Changing a nanobody against a HicB antitoxin

The target is the HicB-family antitoxin component of a toxin-antitoxin system from Selenomonas.

Target sequence: MAHLPDHYTYPAILQKIGDHYGVYFPDLPGCIATGAAADEAFAAAKEGLALHLWGMEQDGDTIPKPSAVDTLQMKQGDVLCLLDANMFSMRAEMNHRPVKKTLTIPWYLNELAEKHRLNFSQILQSALRDRLSV

Starting nanobody, numbered sequentially along the chain: QVQLQESGGGLVQAGGSLRLSCAASGSISSIKNTGWYRQAPGKEREQVAGIFRDGITYYADSVKGRFTISRDNDTVYLQMNSLKPEDTAVYYCAASKLSVLGHRRFMDYWGQGTQVTVSS

In silico complex, binder last:
């Protein structure tokens, strides 16, 4: 099992674009966030960074090394920030995302289960964990 | 639920132009950005261009200056000029509820794709 880094840090550049703000990562083309206010744009950028890197990890993409901040070219009014991604937390979150499943069961089981106020989702999850030994 | 339908693909000579359309229907008020992706045979699906609700746009370096993304209500367009054989691919429209344009895995909705073929 390959061990990927648990943390990444990349420079992010905030720009005002018309009435909105954009944040981009020079080393991660296409990873772009926006917001009506600077704090909204940075918050979206922090989330976007972790998601983008998780997607790259899942697809086996080459993850580029971050640029040194003193090598970046900046326009007047741009704001530079170093943003980090906690991949341990992101991977854990993604592994526990719920997924909807639509199923049918015999009418009599449904009536009995509802009469006893059973939690279908938790029973199904327990049964799956038992079957899969997890 | 959102449905995306691409149109406008086809066969064109190098140097020619095509205009792709992506019509969105359903619960579209939640969409924050729409993008175009493309996949050539044997290659990974790659980001081409994107547009946010607020009008901010992105272009891949390989298409910058030749392609223009725009939006009119619920339809997003990709104007493709000065087409090259390397632009040959299936083009996909994708949409996201996130205020981020990024890795293809986080596009919430995808169209079926439209073929663009550029002959030399």
């Amino acid at each position: 099992m390959a061990h990927l880094p648990d943390h990444y840090t990349y420079p992010a550049i905030l720009q005002k674009i018309g009435d909105h703000y954009g944040v981009y990562f020079p080393d991660l083309p296409g990873c772009i966030a926006t917001g009506a206010a600077a704090d909204e744009a940075f918050a979206a950028a922090k989330e976007g960074l972790a998601l983008h890197l998780w997607g790259m990890e899942q697809d086996g993409d080459t993850i580029p090394k971050p640029s040194a901040v003193d090598t970046l070219q900046m326009k007047q009014g741009d704001v530079l920030c170093l943003l980090d991604a906690n991949m341990f937390s992101m991977r854990a979150e993604m592994n526990h995302r719920p997924v909807k499943k639509t199923l049918t069961i015999p009418w009599y089981l449904n009536e009995l289960a509802e009469k006893h106020r059973l939690n279908f989702s938790q029973i199904l999850q327990s049964a799956l964990r038992d079957r899969l030994s997890v | 639920q959102v449905q995306l339908q691409e149109s406008g693909g086809g066969l064109v000579q190098a140097g020619g132009s095509l205009r792709l359309s992506c019509a969105a229907s359903g619960s579209i008020s939640s969409i924050k950005n729409t993008g175009w992706y493309r996949q050539a045979p044997g290659k990974e699906r790659e980001q081409v261009a994107g547009i946010f609700r607020d009008g901010i746009t992105y272009y891949a370096d390989s298409v910058k200056g030749r392609f223009t993304i725009s939006r009119d209500n619920d339809t997003v367009y990709l104007q493709m000029n000065s087409l090259k054989p390397e632009d040959t691919a299936v083009y996909y429209c994708a949409a996201s509820k996130l205020s981020v344009l990024g890795h293809r895995r986080f596009m919430d909705y995808w169209g079926q794709g439209t073929q663009v073929t550029v002959s030399s």

All structures and outcomes here are computed predictions, and none has been tested by experiment.

Q: How does F52H, in the binder's CDR2, compare with the starting design?

A: It ranks lower, so the starting design remains the reference. Phe52 packs against the target's Ile32 and Thr34, whereas the histidine mutant cannot be placed with confidence. A smaller, more polar ring may suit this strand surface poorly, but there is no reliable structure to show it.

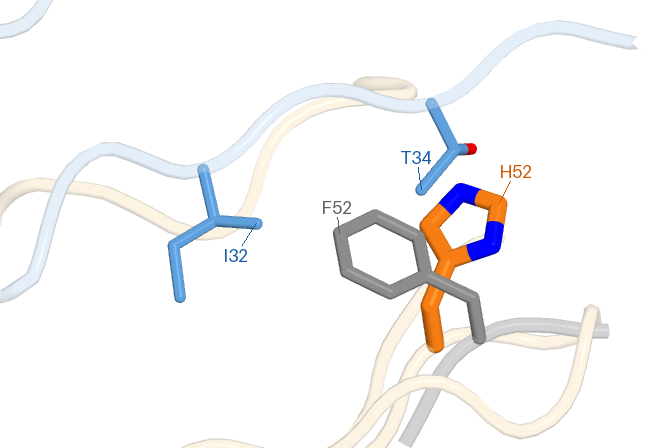
F52H near target Ile32 and Thr34, with the old side chain gray, the new one orange and target residues blue. In every panel, a dashed line is a polar contact in that particular model; the text counts only contacts that most of the models share.

Q: What does F106M do in CDR3?

A: The modelled interaction gets much stronger, and this mutant becomes the reference. Phe106 lies against the target's Leu51, Trp54, Gly55 and Met94, while methionine touches Leu51 and His52. Binder Val100 also loses target Ala44, and binder His103 loses its hydrogen bond to target Asp59. These losses do not explain the gain, though a flexible hydrophobic chain may fit the helix better than a rigid ring.

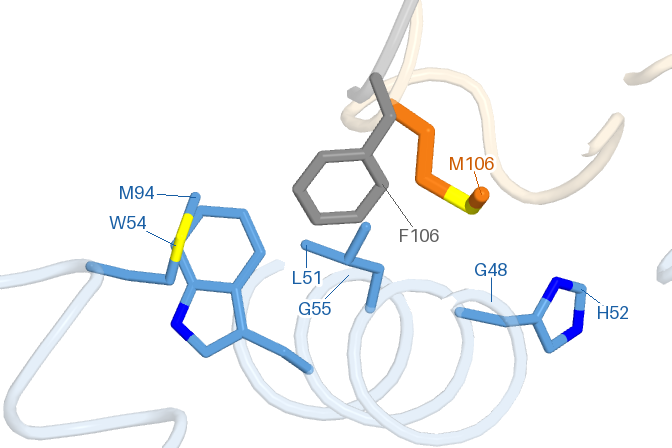
F106M with target Leu51, His52, Trp54, Gly55 and Met94.

Q: With Met106 in place, what follows from D54N/S99N?

A: The pair is expected to enhance affinity, and both changes are carried forward. Binder Asn54 keeps the aspartate's packing on target His20 and hydrogen bond to target Thr34, without the charge. Binder Asn99 retains the backbone hydrogen bond with Thr34 and now packs against it too. Elsewhere, binder Phe52 gains target Ala33 and binder Ile56 loses Thr34. Either change, or both, could be responsible.

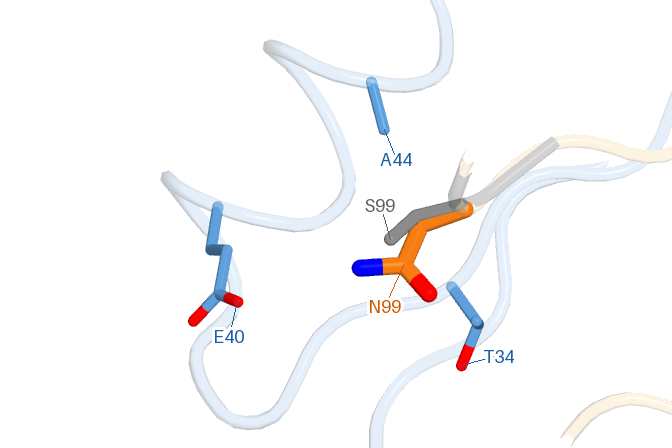
S99N with target Thr34, Glu40 and Ala44.

Q: How does F52P fare?

A: It is predicted to weaken binding and is dropped. The binder's phenyl ring covers target Ile32, Ala33 and Thr34, but proline only grazes Thr34. Binder Ile56 and Leu101 pick up some packing, while Asn54 and Tyr58 lose hydrogen bonds and Asn99 loses its packing on Thr34. Proline probably leaves too much of the strand uncovered.

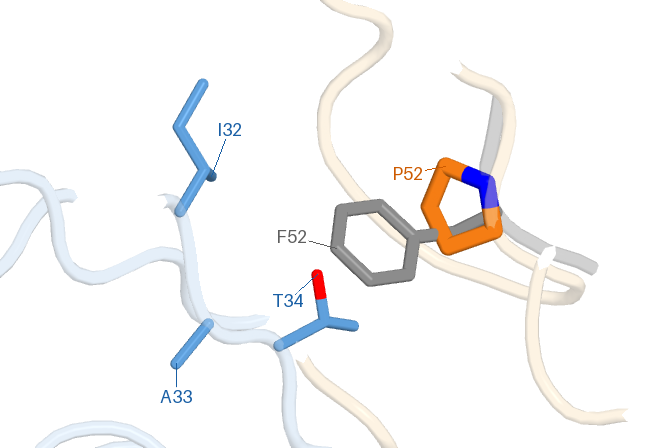
F52P with target Ile32, Ala33 and Thr34.

Q: What is the effect of I56L in CDR2?

A: The ranking is about the same, and the reference keeps Ile56. Both isomers pack against the target's Ile17, suggesting that this hydrophobic contact is indifferent to where the side chain branches.

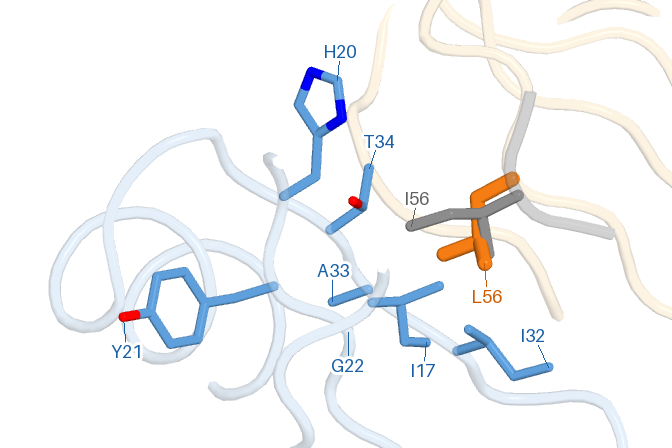
I56L with target Ile17, His20 and Thr34.

Q: What happens with N54L/L101I?

A: Predicted binding hardly changes, and neither change is kept. Binder Leu54 still touches target His20 but cannot hydrogen-bond to Thr34. Binder Ile101 preserves the backbone bond with target Ile32. The binder's Tyr58 and Gly102 both lose hydrogen bonds to the backbone of target Gly30. These bonds seem dispensable here, although opposing effects could be cancelling.

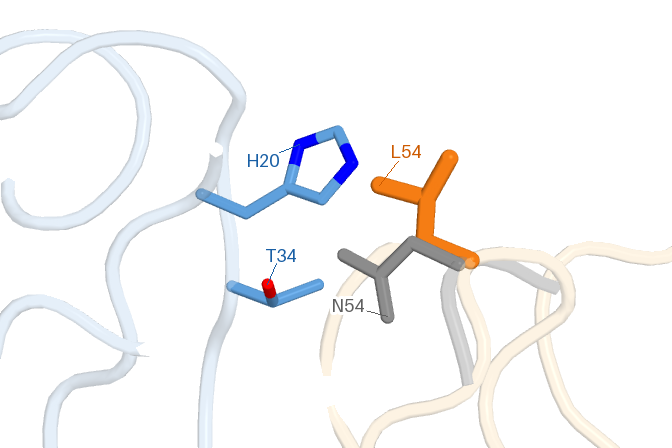
N54L with target His20 and Thr34.

Q: Where does Y58T/G102Q rank?

A: Far lower, leaving the reference as it is. Binder Tyr58 packs on target Pro29, Gly30 and Ile32 and hydrogen-bonds to the Gly30 backbone, whereas threonine reaches only Ile32. Binder Gln102 touches target Leu51 but lacks the glycine's backbone bond with Gly30. Neighboring contacts shift, and binder His103 loses its bond to the backbone of target Gly55. A side chain at 102 may crowd the loop, but this pair cannot separate the two changes.

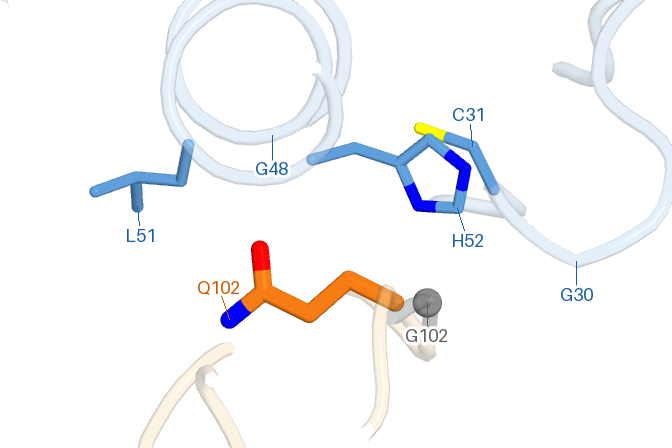
G102Q with target Gly30, Cys31, Leu51 and His52.

Q: What does the model make of H103L in CDR3?

A: The modelled interaction gets much weaker, so His103 stays. That histidine packs on target His52, Gly55, Met56 and Asp59. It also hydrogen-bonds to Asp61, to the Gly55 backbone and, through its own backbone, to target His52. Leucine keeps only the packing on His52, and binder Arg104 loses its salt bridge to Asp61 and its packing on Asp59. The likely problem is a nonpolar side chain where the target offers hydrogen-bond acceptors.

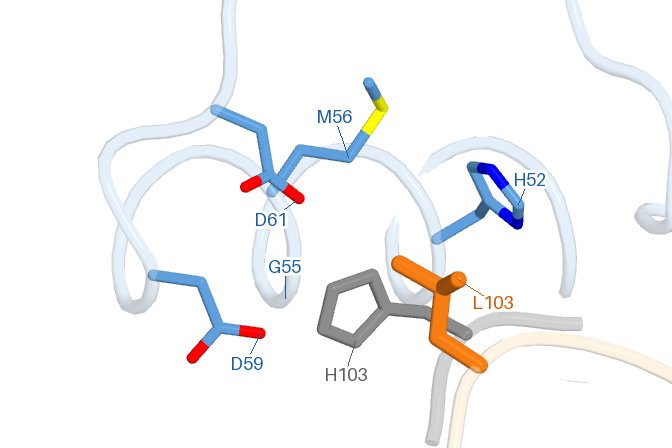
H103L with target His52, Gly55, Met56, Asp59 and Asp61.

Q: How does G102W/R105P compare?

A: This mutant is far less likely to bind, by the model, and is set aside. In the reference, binder Gly102 makes a backbone bond with target Gly30, and binder Arg105 lies along target Trp54, Gly55, Gln58 and Asp59, forming a salt bridge with the last. No dependable binding arrangement emerges for the mutant. Tryptophan adds bulk, while proline removes a charge and restricts the backbone, so either could disrupt CDR3.

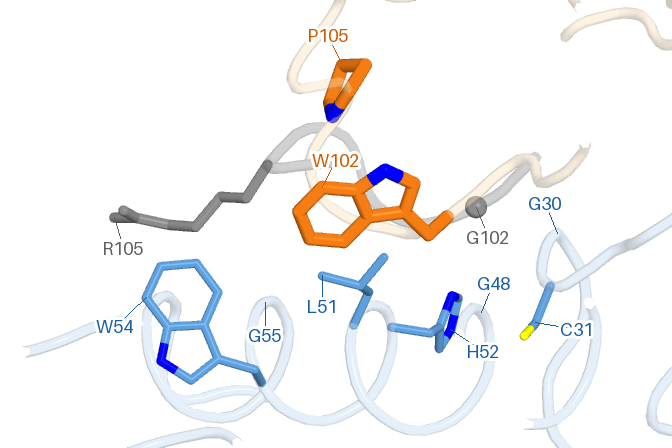
G102W/R105P with target Gly30, Leu51, His52, Trp54 and Gly55.

Q: What does Y58Q do in CDR2?

A: Expected affinity is essentially unchanged, and Tyr58 is retained. Glutamine still packs on target Gly30 and Ile32, giving up Pro29 and the hydrogen bond to Gly30, while binder Leu101 gains packing on Ile32. The aromatic ring appears unnecessary.

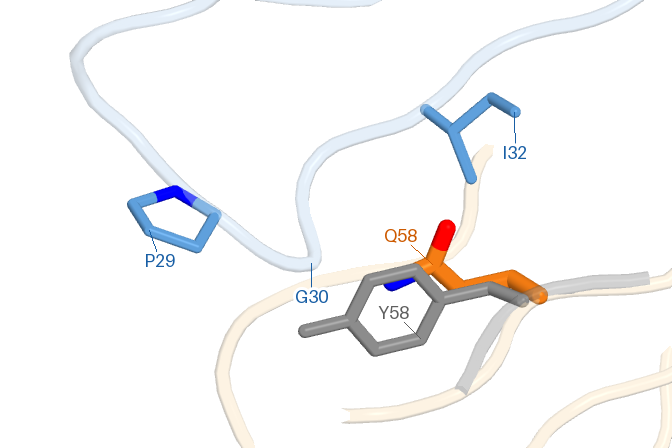
Y58Q with target Pro29, Gly30 and Ile32.

Q: What is the result of H103N?

A: It ranks about level with the reference, which keeps histidine. Binder Asn103 holds the backbone bond to target His52 and packs on His52 and Gly55. It has less packing overall and trades the bonds to Gly55 and Asp61 for one to Asp59. Binder Arg104 loses the same contacts as in H103L, so those losses are unlikely to explain that mutant's fall. What seems to matter is a hydrogen-bond donor at 103 facing the target's aspartates.

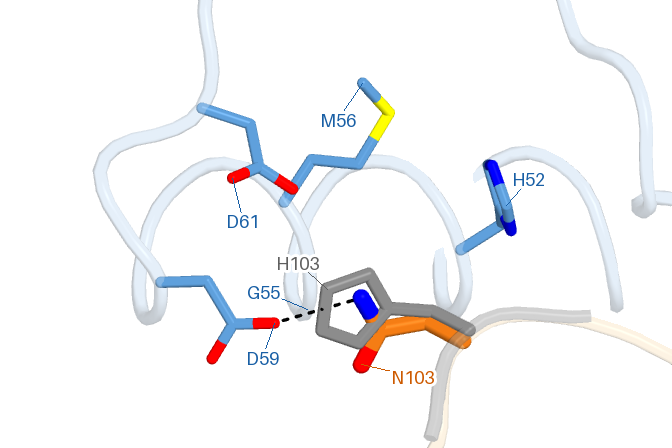
H103N with target His52, Gly55, Met56, Asp59 and Asp61.

Q: Next along the loop, what comes of R104H?

A: It is predicted to strengthen binding and becomes the reference. Binder Arg104 forms salt bridges with target Asp59 and Asp61, whereas histidine simply hydrogen-bonds to Asp59. Binder His103 regains its own bond to Asp59, and binder Leu98 now packs on target Glu47. The shorter side chain may let the loop settle better, outweighing the lost salt bridges.

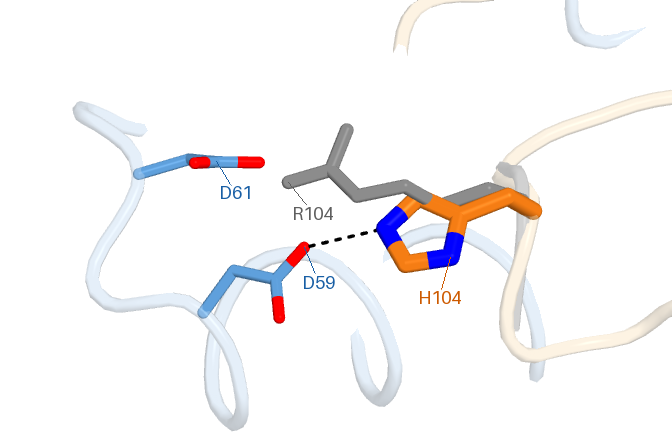
R104H with target Asp59 and Asp61.

Q: How does V100F perform against this reference?

A: It is expected to reduce affinity and is not kept. Binder Val100 sits against target Ala33 and Gly48, between strand and helix. Phenylalanine adds a contact with target Ile32, but binder Phe52 loses Ala33. The space probably suits a compact side chain better.

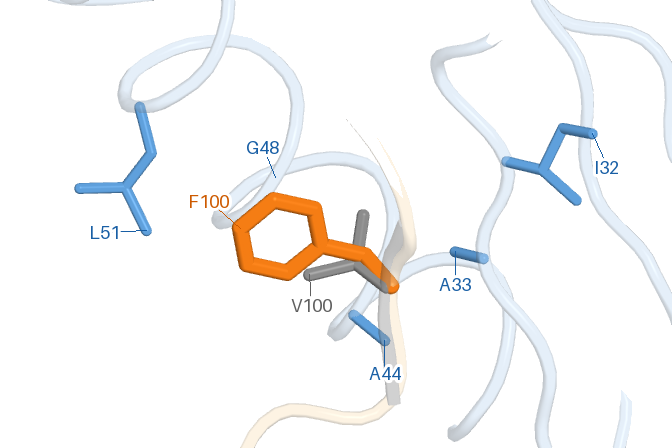
V100F with target Ile32, Ala33, Ala44 and Gly48.

Q: What about F52Y?

A: The mutant ranks lower, and Phe52 stays. Tyrosine gains a hydrogen bond to the backbone of target Ile32 and still packs on Ile32 and Thr34, but leaves Ala33. Although binder Ile56 and Val100 gain packing, Asn54 loses its bond to target Thr34, Asn99 its packing there, and Gly102 its bond with target Gly30. Accommodating the hydroxyl seems to disturb the surrounding fit.

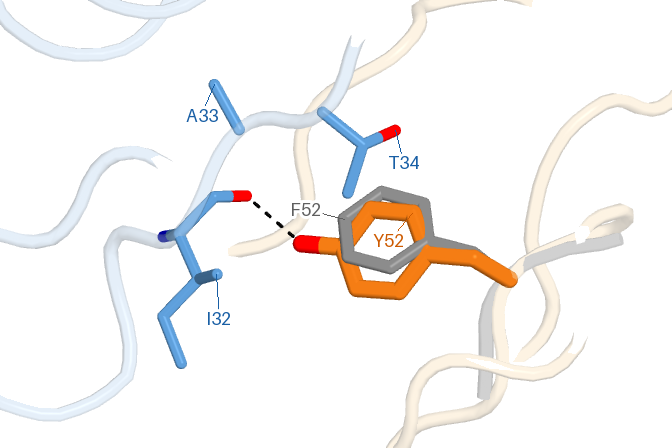
F52Y with target Ile32, Ala33 and Thr34.

Q: How does the model respond to Y58D?

A: The modelled interaction stays about as strong, and the reference stands. Aspartate touches only target Ile32, giving up the tyrosine's contacts with Pro29 and Gly30. Threonine had that same lone contact, which suggests, without proving, that G102Q drove the decline of Y58T/G102Q.

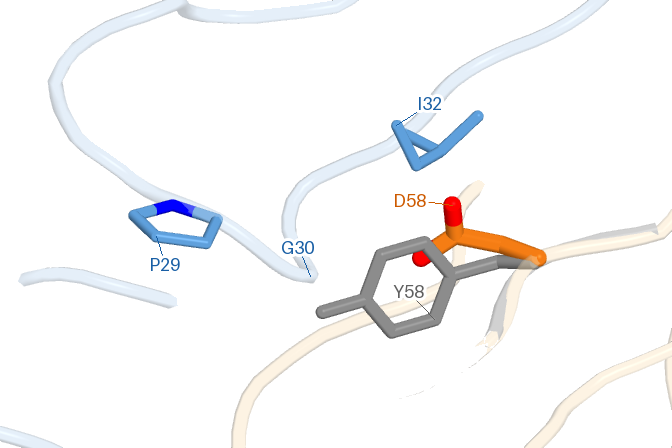
Y58D with target Pro29, Gly30 and Ile32.

Q: What is the outcome of N99T/H103V?

A: The pair is predicted to weaken binding greatly and is discarded. Binder Thr99 keeps the backbone bond with target Thr34 but not the packing. Binder Val103 keeps its backbone bond to target His52 and packs on His52 and Gly55, yet loses Met56 and the bonds to Gly55, Asp59 and Asp61. Binder Leu98 also leaves target Glu47. This fits a need for polarity at 103, though N99T may contribute.

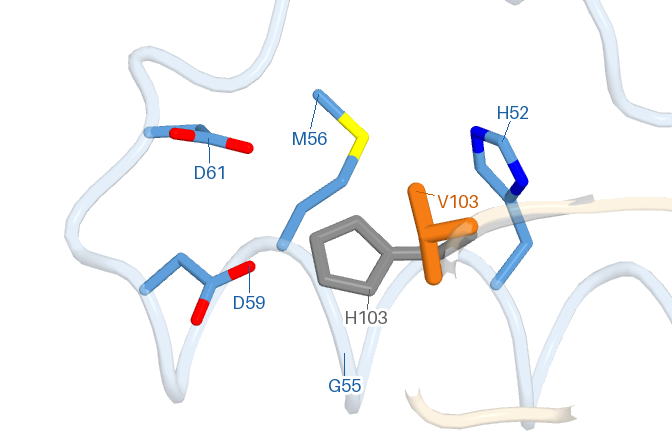
H103V with target His52, Gly55, Met56, Asp59 and Asp61.

Q: What does L101M bring to CDR3?

A: The mutant is more likely to bind, by the model, and takes over as the reference. Methionine keeps the leucine's backbone bond with target Ile32 and adds packing against that residue, while binder Gly102 loses its bond with target Gly30. An unbranched chain may reach this hydrophobic surface more easily.

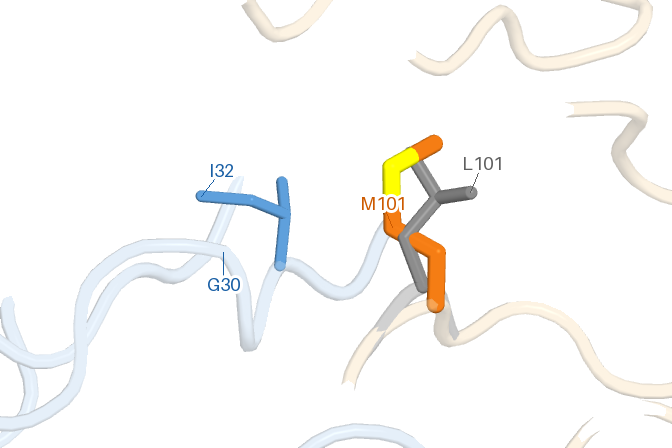
L101M with target Gly30 and Ile32.

Q: With Met101 in place, how does I56L/V100F rank?

A: It ranks lower, and neither change is adopted. Binder Leu56 touches target Ile17 just as isoleucine does. Binder Phe100 adds target Ala44 to Ala33 and Gly48, but binder Met101 loses its packing on target Ile32 and binder Leu98 loses target Glu47. On earlier references I56L alone is neutral and V100F alone ranks lower, so the bulky ring is the likelier cause.

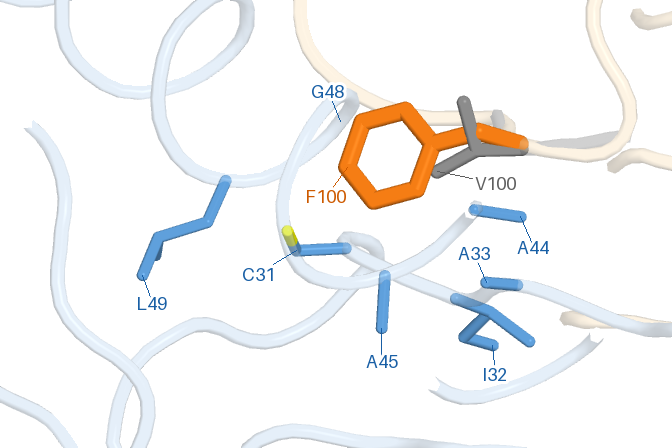
V100F with target Ile32, Ala33, Ala44 and Gly48.

The best design overall carries D54N/S99N/L101M/R104H/F106M and ranks far higher than the start, with a confidently predicted interface.

Final sequence: QVQLQESGGGLVQAGGSLRLSCAASGSISSIKNTGWYRQAPGKEREQVAGIFRNGITYYADSVKGRFTISRDNDTVYLQMNSLKPEDTAVYYCAASKLNVMGHHRMMDYWGQGTQVTVSS

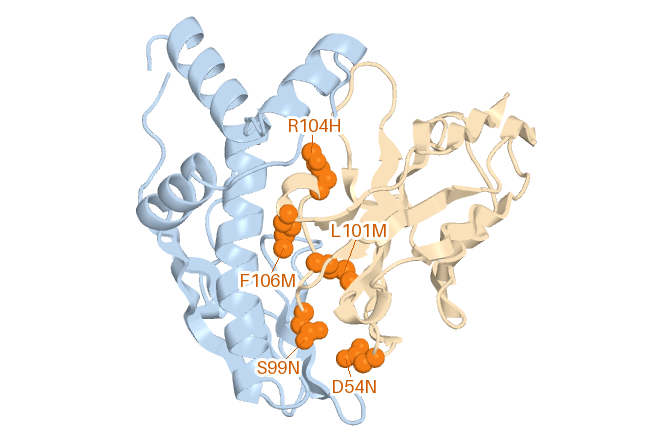
The whole final complex, with the target pale blue, the binder pale orange and side chains that differ from the start as orange spheres.

Along the target's Ile32 to Thr34 strand, the predictions favor a plain phenyl ring at binder position 52, backbone hydrogen bonds from 99 and 101, a compact hydrophobic residue at 100 and methionine at 101. Asparagines at 54 and 99 are favored as a pair. Position 56 accepts isoleucine or leucine against target Ile17, and 58 tolerates glutamine or aspartate in place of tyrosine.

Along the target's helix, they favor methionine at binder position 106 against Leu51 and His52. The acidic patch of Asp59 and Asp61 is best met by a polar donor at 103, histidine or asparagine, and by histidine rather than arginine at 104. Binder Gly102 and Arg105 are safest kept, although each is changed only as part of a pair.

The predictions argue against histidine, proline or tyrosine at binder position 52, phenylalanine at 100 and nonpolar side chains at 103. Against this target, an extra contact or salt bridge does not by itself mean stronger predicted binding.